Substitutions in a nanobody designed against a cyclophilin-like domain

The target was a cyclophilin TM1367-like domain-containing protein from Chloroflexota.

Target sequence: MNQHKIKIKIGKIEIQGNMNGCETSIKLLDLLPIIAKVNTWGHEIYFPVGLGKEVEPNSSDIVESGSLAYWPPGDAFCIFYGKTPASTSTEIRAASPVTLLGNVLGDETVFKDVSSGEEITLERSS

Starting nanobody, numbered sequentially along the chain: QVQLQESGGGLVQAGGSLRLSCAASGTTDRINFMGWYRQAPGKEREFVATIKRFGVLHYADSVKGRFTISRDNAKNTVYLQMNSLKPEDTAVYYCAVELIGEPGNLYWGQGTQVTVSS

Here is the predicted structure of the unmutated complex.
């Protein structure tokens, strides 16, 4: 099973992720590298990427800690590292359906120290 | 410390409208977002809408198209315009803020009752 690996850099944090090869993830990989200012929303980091709000049929508003996802309303790449304002006691939830793109490799809770306005770099890993 | 004062709740017939207000005071320059949650009897408190200090909006699907969140940054006040109200919107509505640097930590108002009769 081949996965497309990415590198996520923000401040002192450098961590890898796997992208799952769905249509949206492949389109995003073709846009890398991306440099943007992050937004936070509970234990979610997101930033716009410029995919043009395309939605895949299998989107979901339930995610896991460590999920990488695309959120069409913000045209945004999302990193979930815990519960968001939309979460329940038993489920981590996005504000509205997202396309799952992959997962963080390693300890996603490192993102706890990230603040809105910090610069993130998303790039392909070799 | 941030303090929240809510107003605007009440009793309204189905199809009606209400406007909630919440003023924040104290350490307001560190607010990441302000917003509204609600809790119906026997249910978990649930997200309704949030607005970031620079206008980025999130809505729960159950209220999208009927509720509008807005913010007056000069007054550090958030509003929730609730239109086309349904009996299932009956709940205690809580104003909430998240501070920059405290992800997942919400500061709450006292809550205001909204009752929608059929």
């Amino acid at each position: 099973m081949n996965q497309h690996k990415i590198k996520i850099k923000i401040g002192k944090i450098e961590i890898q992720g796997n992208m799952n090869g769905c249509e949206t993830s492949i389109k995003l990989l073709d846009l890398l590298p991306i440099i943007a200012k992050v937004n936070t929303w509970g234990h979610e980091i997101y930033f716009p990427v410029g995919l043009g709000k395309e939605v895949e049929p299998n989107s979901s508003d339930i995610v896991e800690s460590g999920s990488l996802a695309y959120w069409p309303p913000g045209d945004a790449f999302c990193i979930f590292y815990g519960k968001t304002p939309a979460s329940t006691s038993t489920e981590i939830r996005a504000a509205s359906p997202v396309t799952l793109l992959g997962n963080v490799l390693g300890d996603e809770t490192v993102f706890k120290d990230v603040s809105s306005g910090e610069e993130i770099t998303l790039e392909r890993s070799s | 410390q941030v303090q929240l004062q809510e107003s605007g709740g009440g009793l309204v017939q189905a199809g009606g409208s209400l406007r909630l207000s919440c003023a924040a005071s104290g350490t307001t320059d560190r607010i990441n977002f302000m917003g509204w949650y609600r809790q119906a009897p026997g249910k978990e408190r649930e997200f309704v809408a949030t607005i970031k200090r620079f206008g980025v909006l999130h809505y729960a699907d159950s209220v999208k198209g009927r509720f509008t969140i807005s913010r007056d940054n000069a007054k550090n006040t958030v509003y929730l315009q609730m239109n086309s109200l349904k009996p299932e919107d009956t709940a205690v509505y809580y104003c909430a803020v998240e501070l920059i640097g405290e992800p997942g930590n919400l500061y709450w108002g006292q809550g205001t009752q909204v009752t929608v009769s059929s």

Every structure and every effect on binding described here was predicted by a model, and none was measured.

The first variant carried N32→G in CDR1, and computed binding went down sharply. The nanobody's N32 had formed hydrogen bonds with the backbone and side chain of target T40 and with target S116. Glycine has no side chain to make these bonds, and the model could not place the variant reliably. The amide probably helped to anchor the starting design, which remained the parent sequence.

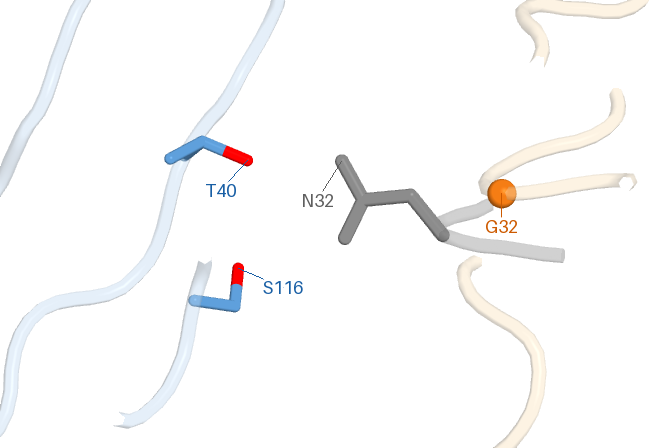
N32→G beside target T40 and S116, with the old side chain in gray, the new residue in orange and target residues in blue. Each close-up shows one of several predicted models, with close polar atoms joined by dashes; the discussion ignores those that don't recur across predictions.

Combining N32→R with Y59→F in CDR2 gave a much poorer predicted binder. Arginine can donate hydrogen bonds, but may have been too long to reproduce those of N32 with target T40 and S116. Y59 had only grazed target A95. No dependable complex emerged, and the effects of the two substitutions could not be separated.

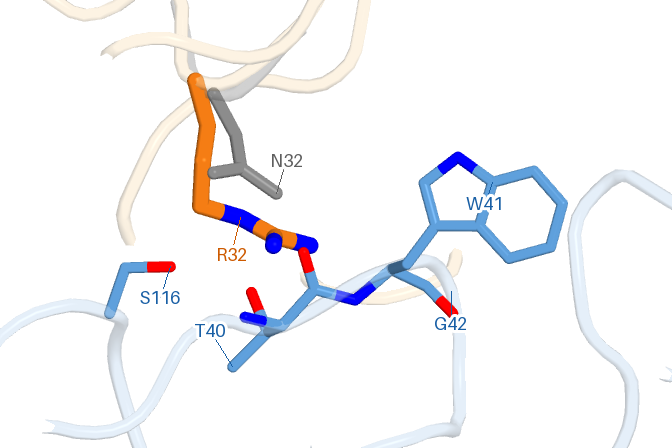
N32→R, laid onto the parent's pose, with target T40, W41, G42 and S116.

With K52→Y and V56→F, both in CDR2, computed binding was essentially unchanged. K52 had hydrogen-bonded to the backbone of target T40 and to S116. Tyrosine kept the T40 bond and lost the S116 bond, while packing against target N39 and Y46 and hydrogen-bonding to the latter. F56 extended valine's contact with Y46 to target N39, P48 and G74, but the nanobody's P103 stopped packing against target H43. Gains and losses may have cancelled, and the parent sequence was retained.

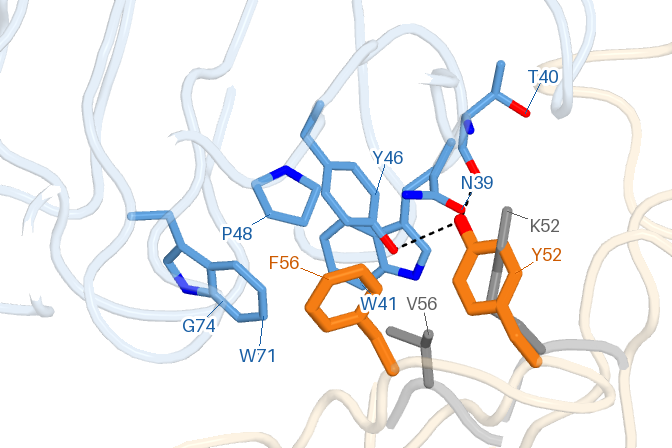
K52→Y and V56→F with target N39, T40, W41, Y46, P48, W71 and G74.

The CDR3 substitution G101→R made the nanobody less likely to bind, by the model. Glycine had made no consistent contact, and arginine merely brushed target S115, while nearby P103 lost its packing against target H43. Glycine permits backbone angles that other residues disfavor, so its replacement may have shifted the loop. The substitution was dropped.

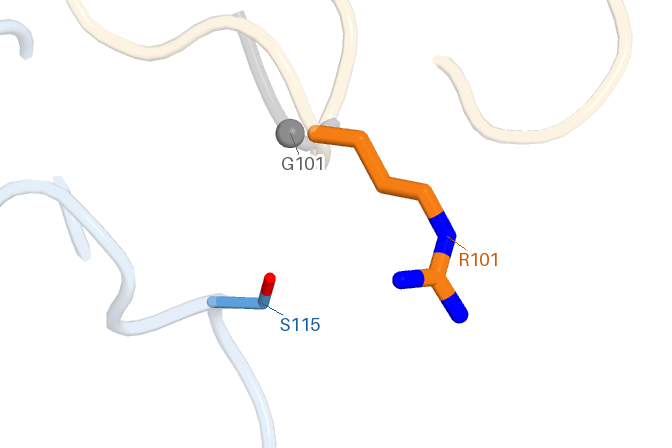
G101→R with target S115.

When Y59→N was paired with G104→K in CDR3, computed binding fell steeply. The original residues had been in only light contact, Y59 with target A95 and G104 with target G42 and H43, so lost contacts hardly explain why the variant found no convincing position. Lysine may have crowded the loop, or asparagine may have supported the nanobody's fold less well than tyrosine.

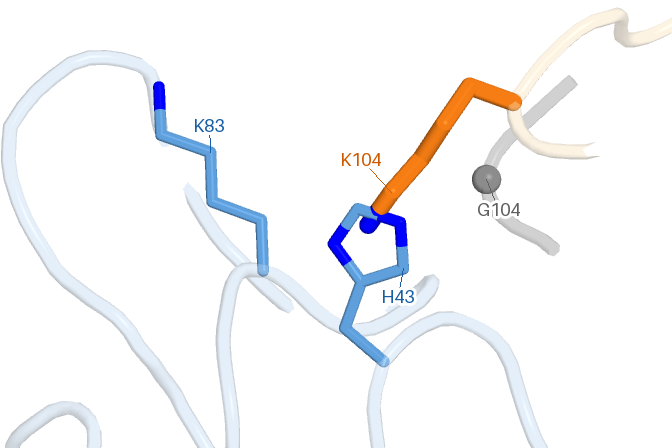
G104→K, laid onto the parent's pose, with target H43 and K83.

P103→Y, on its own, produced a far poorer predicted binder. This CDR3 proline had rested against target H43 and hydrogen-bonded to it through its backbone, whereas the tyrosine variant could not be docked with confidence. Proline is compact and restricts the backbone, which probably suited a close approach to the target loop.

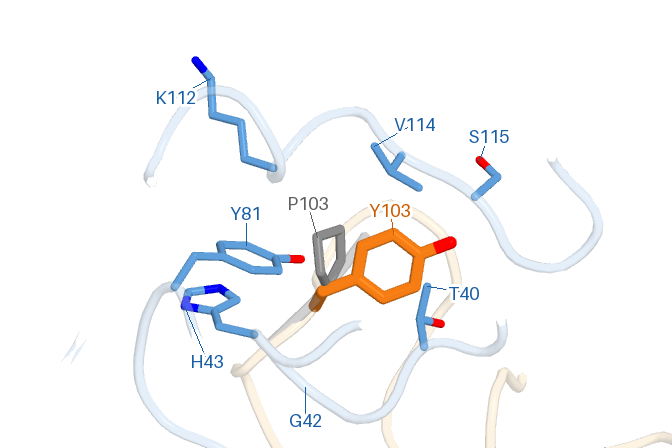
P103→Y with target T40, G42, H43, Y81, K112, V114 and S115.

After F33→S in CDR1, the nanobody was much less likely to bind, by the model. F33 had packed against target W41 and P85, whose rings offer good nonpolar surfaces for an aromatic partner. A small, polar serine would leave them uncovered, which may be why no reliable complex was predicted.

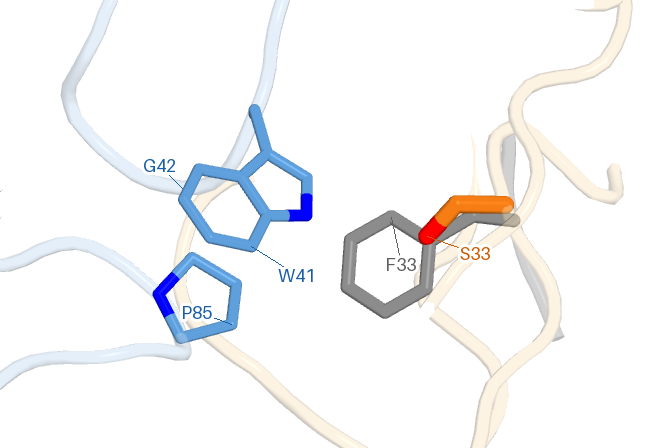
F33→S with target W41, G42 and P85.

The next variant joined F33→Q to P103→Y, and computed binding dropped a long way. It replaced both the ring lying on target W41 and P85 and the proline lying on H43, and its placement was uncertain. Since P103→Y alone had caused a large fall, this revealed little about glutamine at position 33.

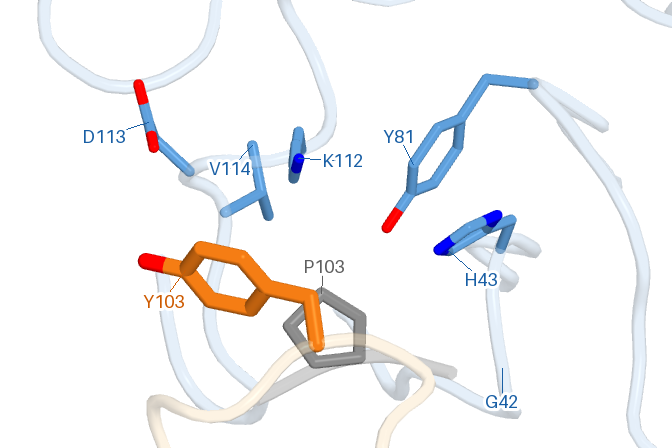
P103→Y, laid onto the parent's pose, with target G42, H43, Y81, K112, D113 and V114.

N32→L together with P103→M yielded a much poorer predicted binder. Leucine is close to asparagine in size, but its side chain cannot hydrogen-bond to target T40 or S116. Methionine could pack against target H43, but lacks proline's rigidity. Either change might have left the model unable to settle on a complex.

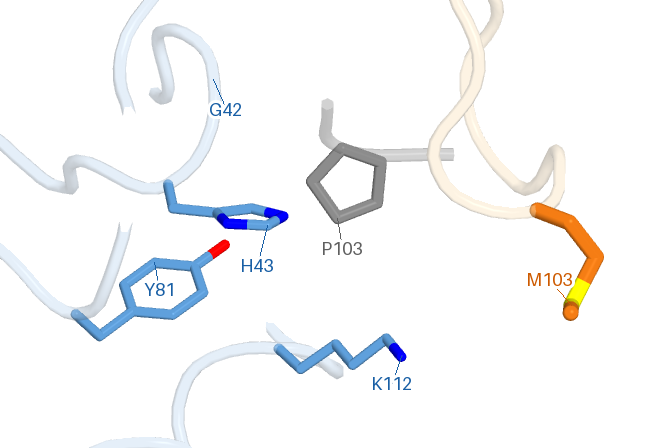
P103→M, laid onto the parent's pose, with target G42, H43, Y81 and K112.

With T50→E and Y59→H in CDR2, computed binding went down greatly. T50 had formed a hydrogen bond with target W41, while Y59 lay at the margin, by target A95. The variant had no trustworthy binding geometry. A longer, charged glutamate plausibly fitted badly among the rings around W41, although the histidine may have contributed. The starting design was still the parent sequence.

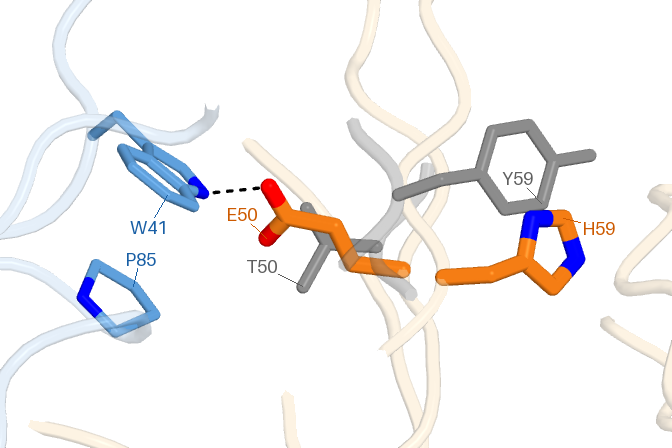
T50→E and Y59→H with target W41 and P85.

F54→D, also in CDR2, gave a better predicted binder. Phenylalanine had made no lasting contact with the target, and aspartate came only marginally into contact with target N39, so the contacts do not explain the gain. Aspartate is common in tight turns and may have suited the loop's shape. This variant became the parent sequence.

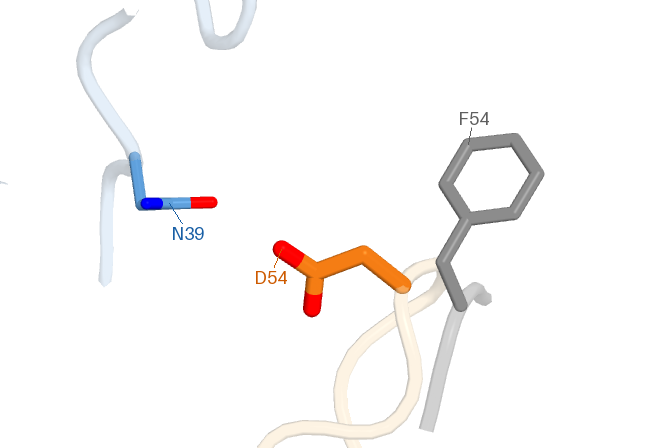
F54→D with target N39.

Introducing H58→M in CDR2 and P103→W in CDR3 made the nanobody far less likely to bind, by the model. H58 had nestled among target W41, Y46, W71 and A95, a largely aromatic pocket suited to a flat ring. Flexible methionine may have filled it poorly, and tryptophan, like tyrosine earlier, replaced the proline at target H43. No reliable complex was obtained, and neither substitution could be singled out.

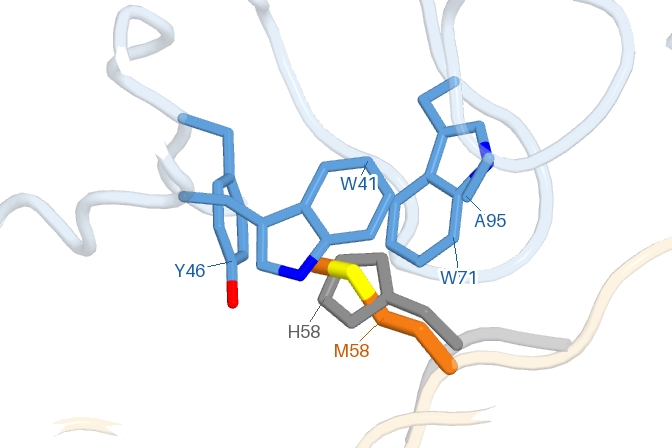
H58→M with target W41, Y46, W71 and A95.

With L57→P in CDR2 and I100→E in CDR3, computed binding went up. Position 57 skimmed target W71 both before and after. I100 had made no regular contact, whereas glutamate hydrogen-bonded to the backbone and side chain of target S116. A carboxylate is a good partner for such polar groups, but proline may also have helped by stiffening its strand. Both substitutions entered the parent sequence.

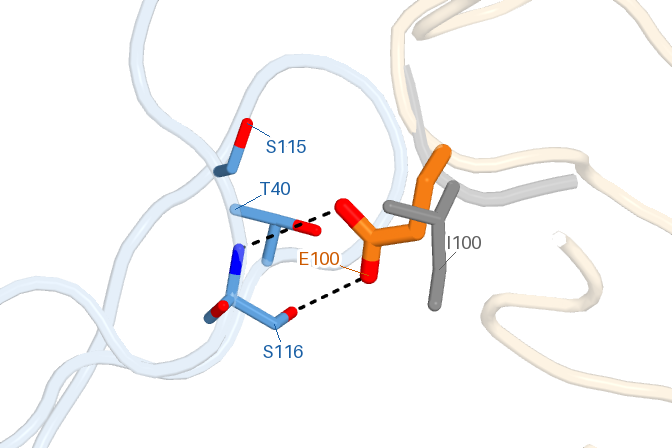
I100→E with target T40, S115 and S116.

K52→P then made the nanobody more likely to bind, by the model. In this parent, lysine had packed against target N39 and hydrogen-bonded to the backbone of T40 and to S116. Proline gave all this up and only grazed target Y46, so contacts do not account for the improvement. It may have held CDR2 in a useful shape, with E100 already engaging S116. The substitution was carried forward.

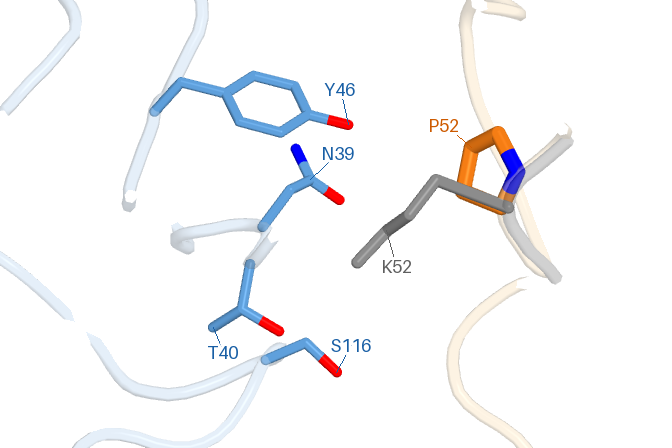
K52→P with target N39, T40, Y46 and S116.

N32→G and Y59→F, made together in this parent, left computed binding about level. The hydrogen bonds from position 32 to target T40 disappeared, and F59 brushed target A95 as tyrosine had. Elsewhere, the nanobody's E98 gained a hydrogen bond to T40 and P103 gained packing against target K112, while framework residues Y37 and E44 lost their hydrogen bonds to the backbone of target P85 and to S89, respectively. N32→G had been very costly in the starting design, so the accumulated substitutions, or Y59→F itself, apparently made the amide dispensable. The parent sequence was kept.

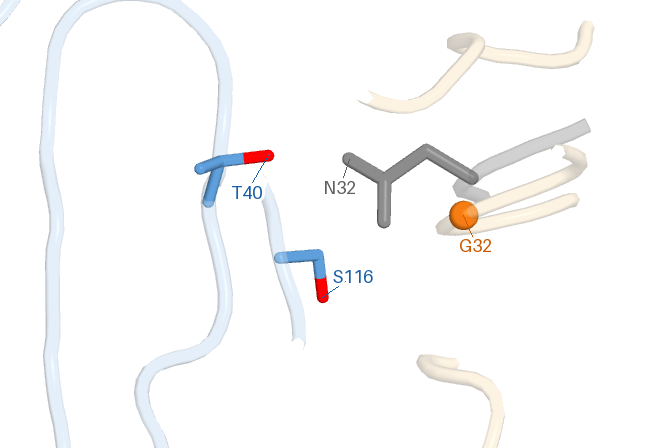
N32→G with target T40 and S116.

The substitution P52→W resulted in a far poorer predicted binder. Proline had just reached target Y46, and with tryptophan the model found no credible complex. Tyrosine had been accommodated here alongside V56→F in the starting design, so aromatic residues were not excluded outright. The larger indole may not have fitted, or this version of CDR2 may have depended on proline's constraint. The substitution was not kept.

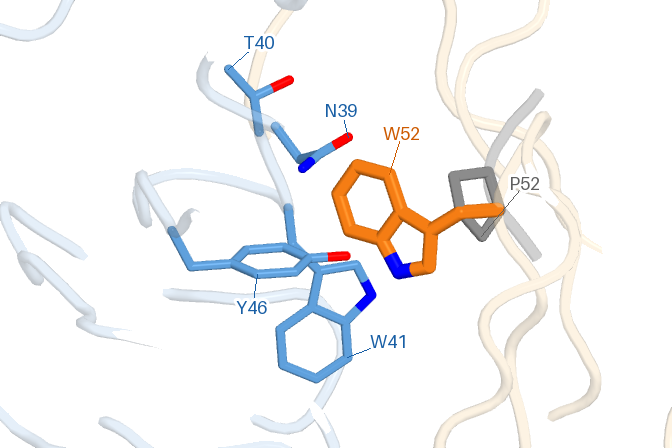
P52→W with target N39, T40, W41 and Y46.

The best design carried K52→P, F54→D, L57→P and I100→E. It was a far better predicted binder than the starting nanobody, and its interface was modelled with confidence.

Final sequence: QVQLQESGGGLVQAGGSLRLSCAASGTTDRINFMGWYRQAPGKEREFVATIPRDGVPHYADSVKGRFTISRDNAKNTVYLQMNSLKPEDTAVYYCAVELEGEPGNLYWGQGTQVTVSS

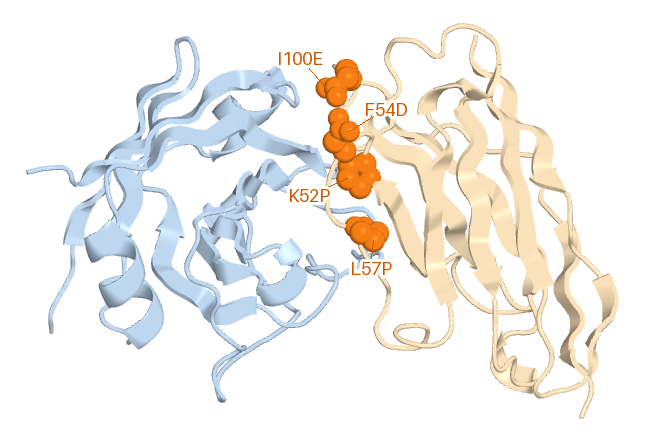
The final complex, with the target in pale blue, the nanobody in pale orange and side chains that differ from the start as orange spheres.

Against this target, the predictions favor a binder that surrounds target W41 with rings. Nanobody F33 and framework F47 covered W41 and P85, H58 occupied the adjoining aromatic pocket, and the small hydroxyl-bearing T50 hydrogen-bonded to W41. Of these, only F33 was tested alone. Around this core, the predictions favor polar partners: N32 for target T40, although it became dispensable in one later variant, E98 for the backbone of G42, and E100 for S116. Framework Y37 and E44 added hydrogen bonds at target P85 and S89, while nanobody D61 remained near the like-charged target D61, a possible repulsion that went untested.

The predictions also favor residues that probably shape the binding loops: proline at 103 against target H43, glycine at 101, proline at 52, aspartate at 54 and, in company with E100, proline at 57. They argue against a small polar residue at 33, arginine at 101, tryptophan at 52 and bulky replacements for P103.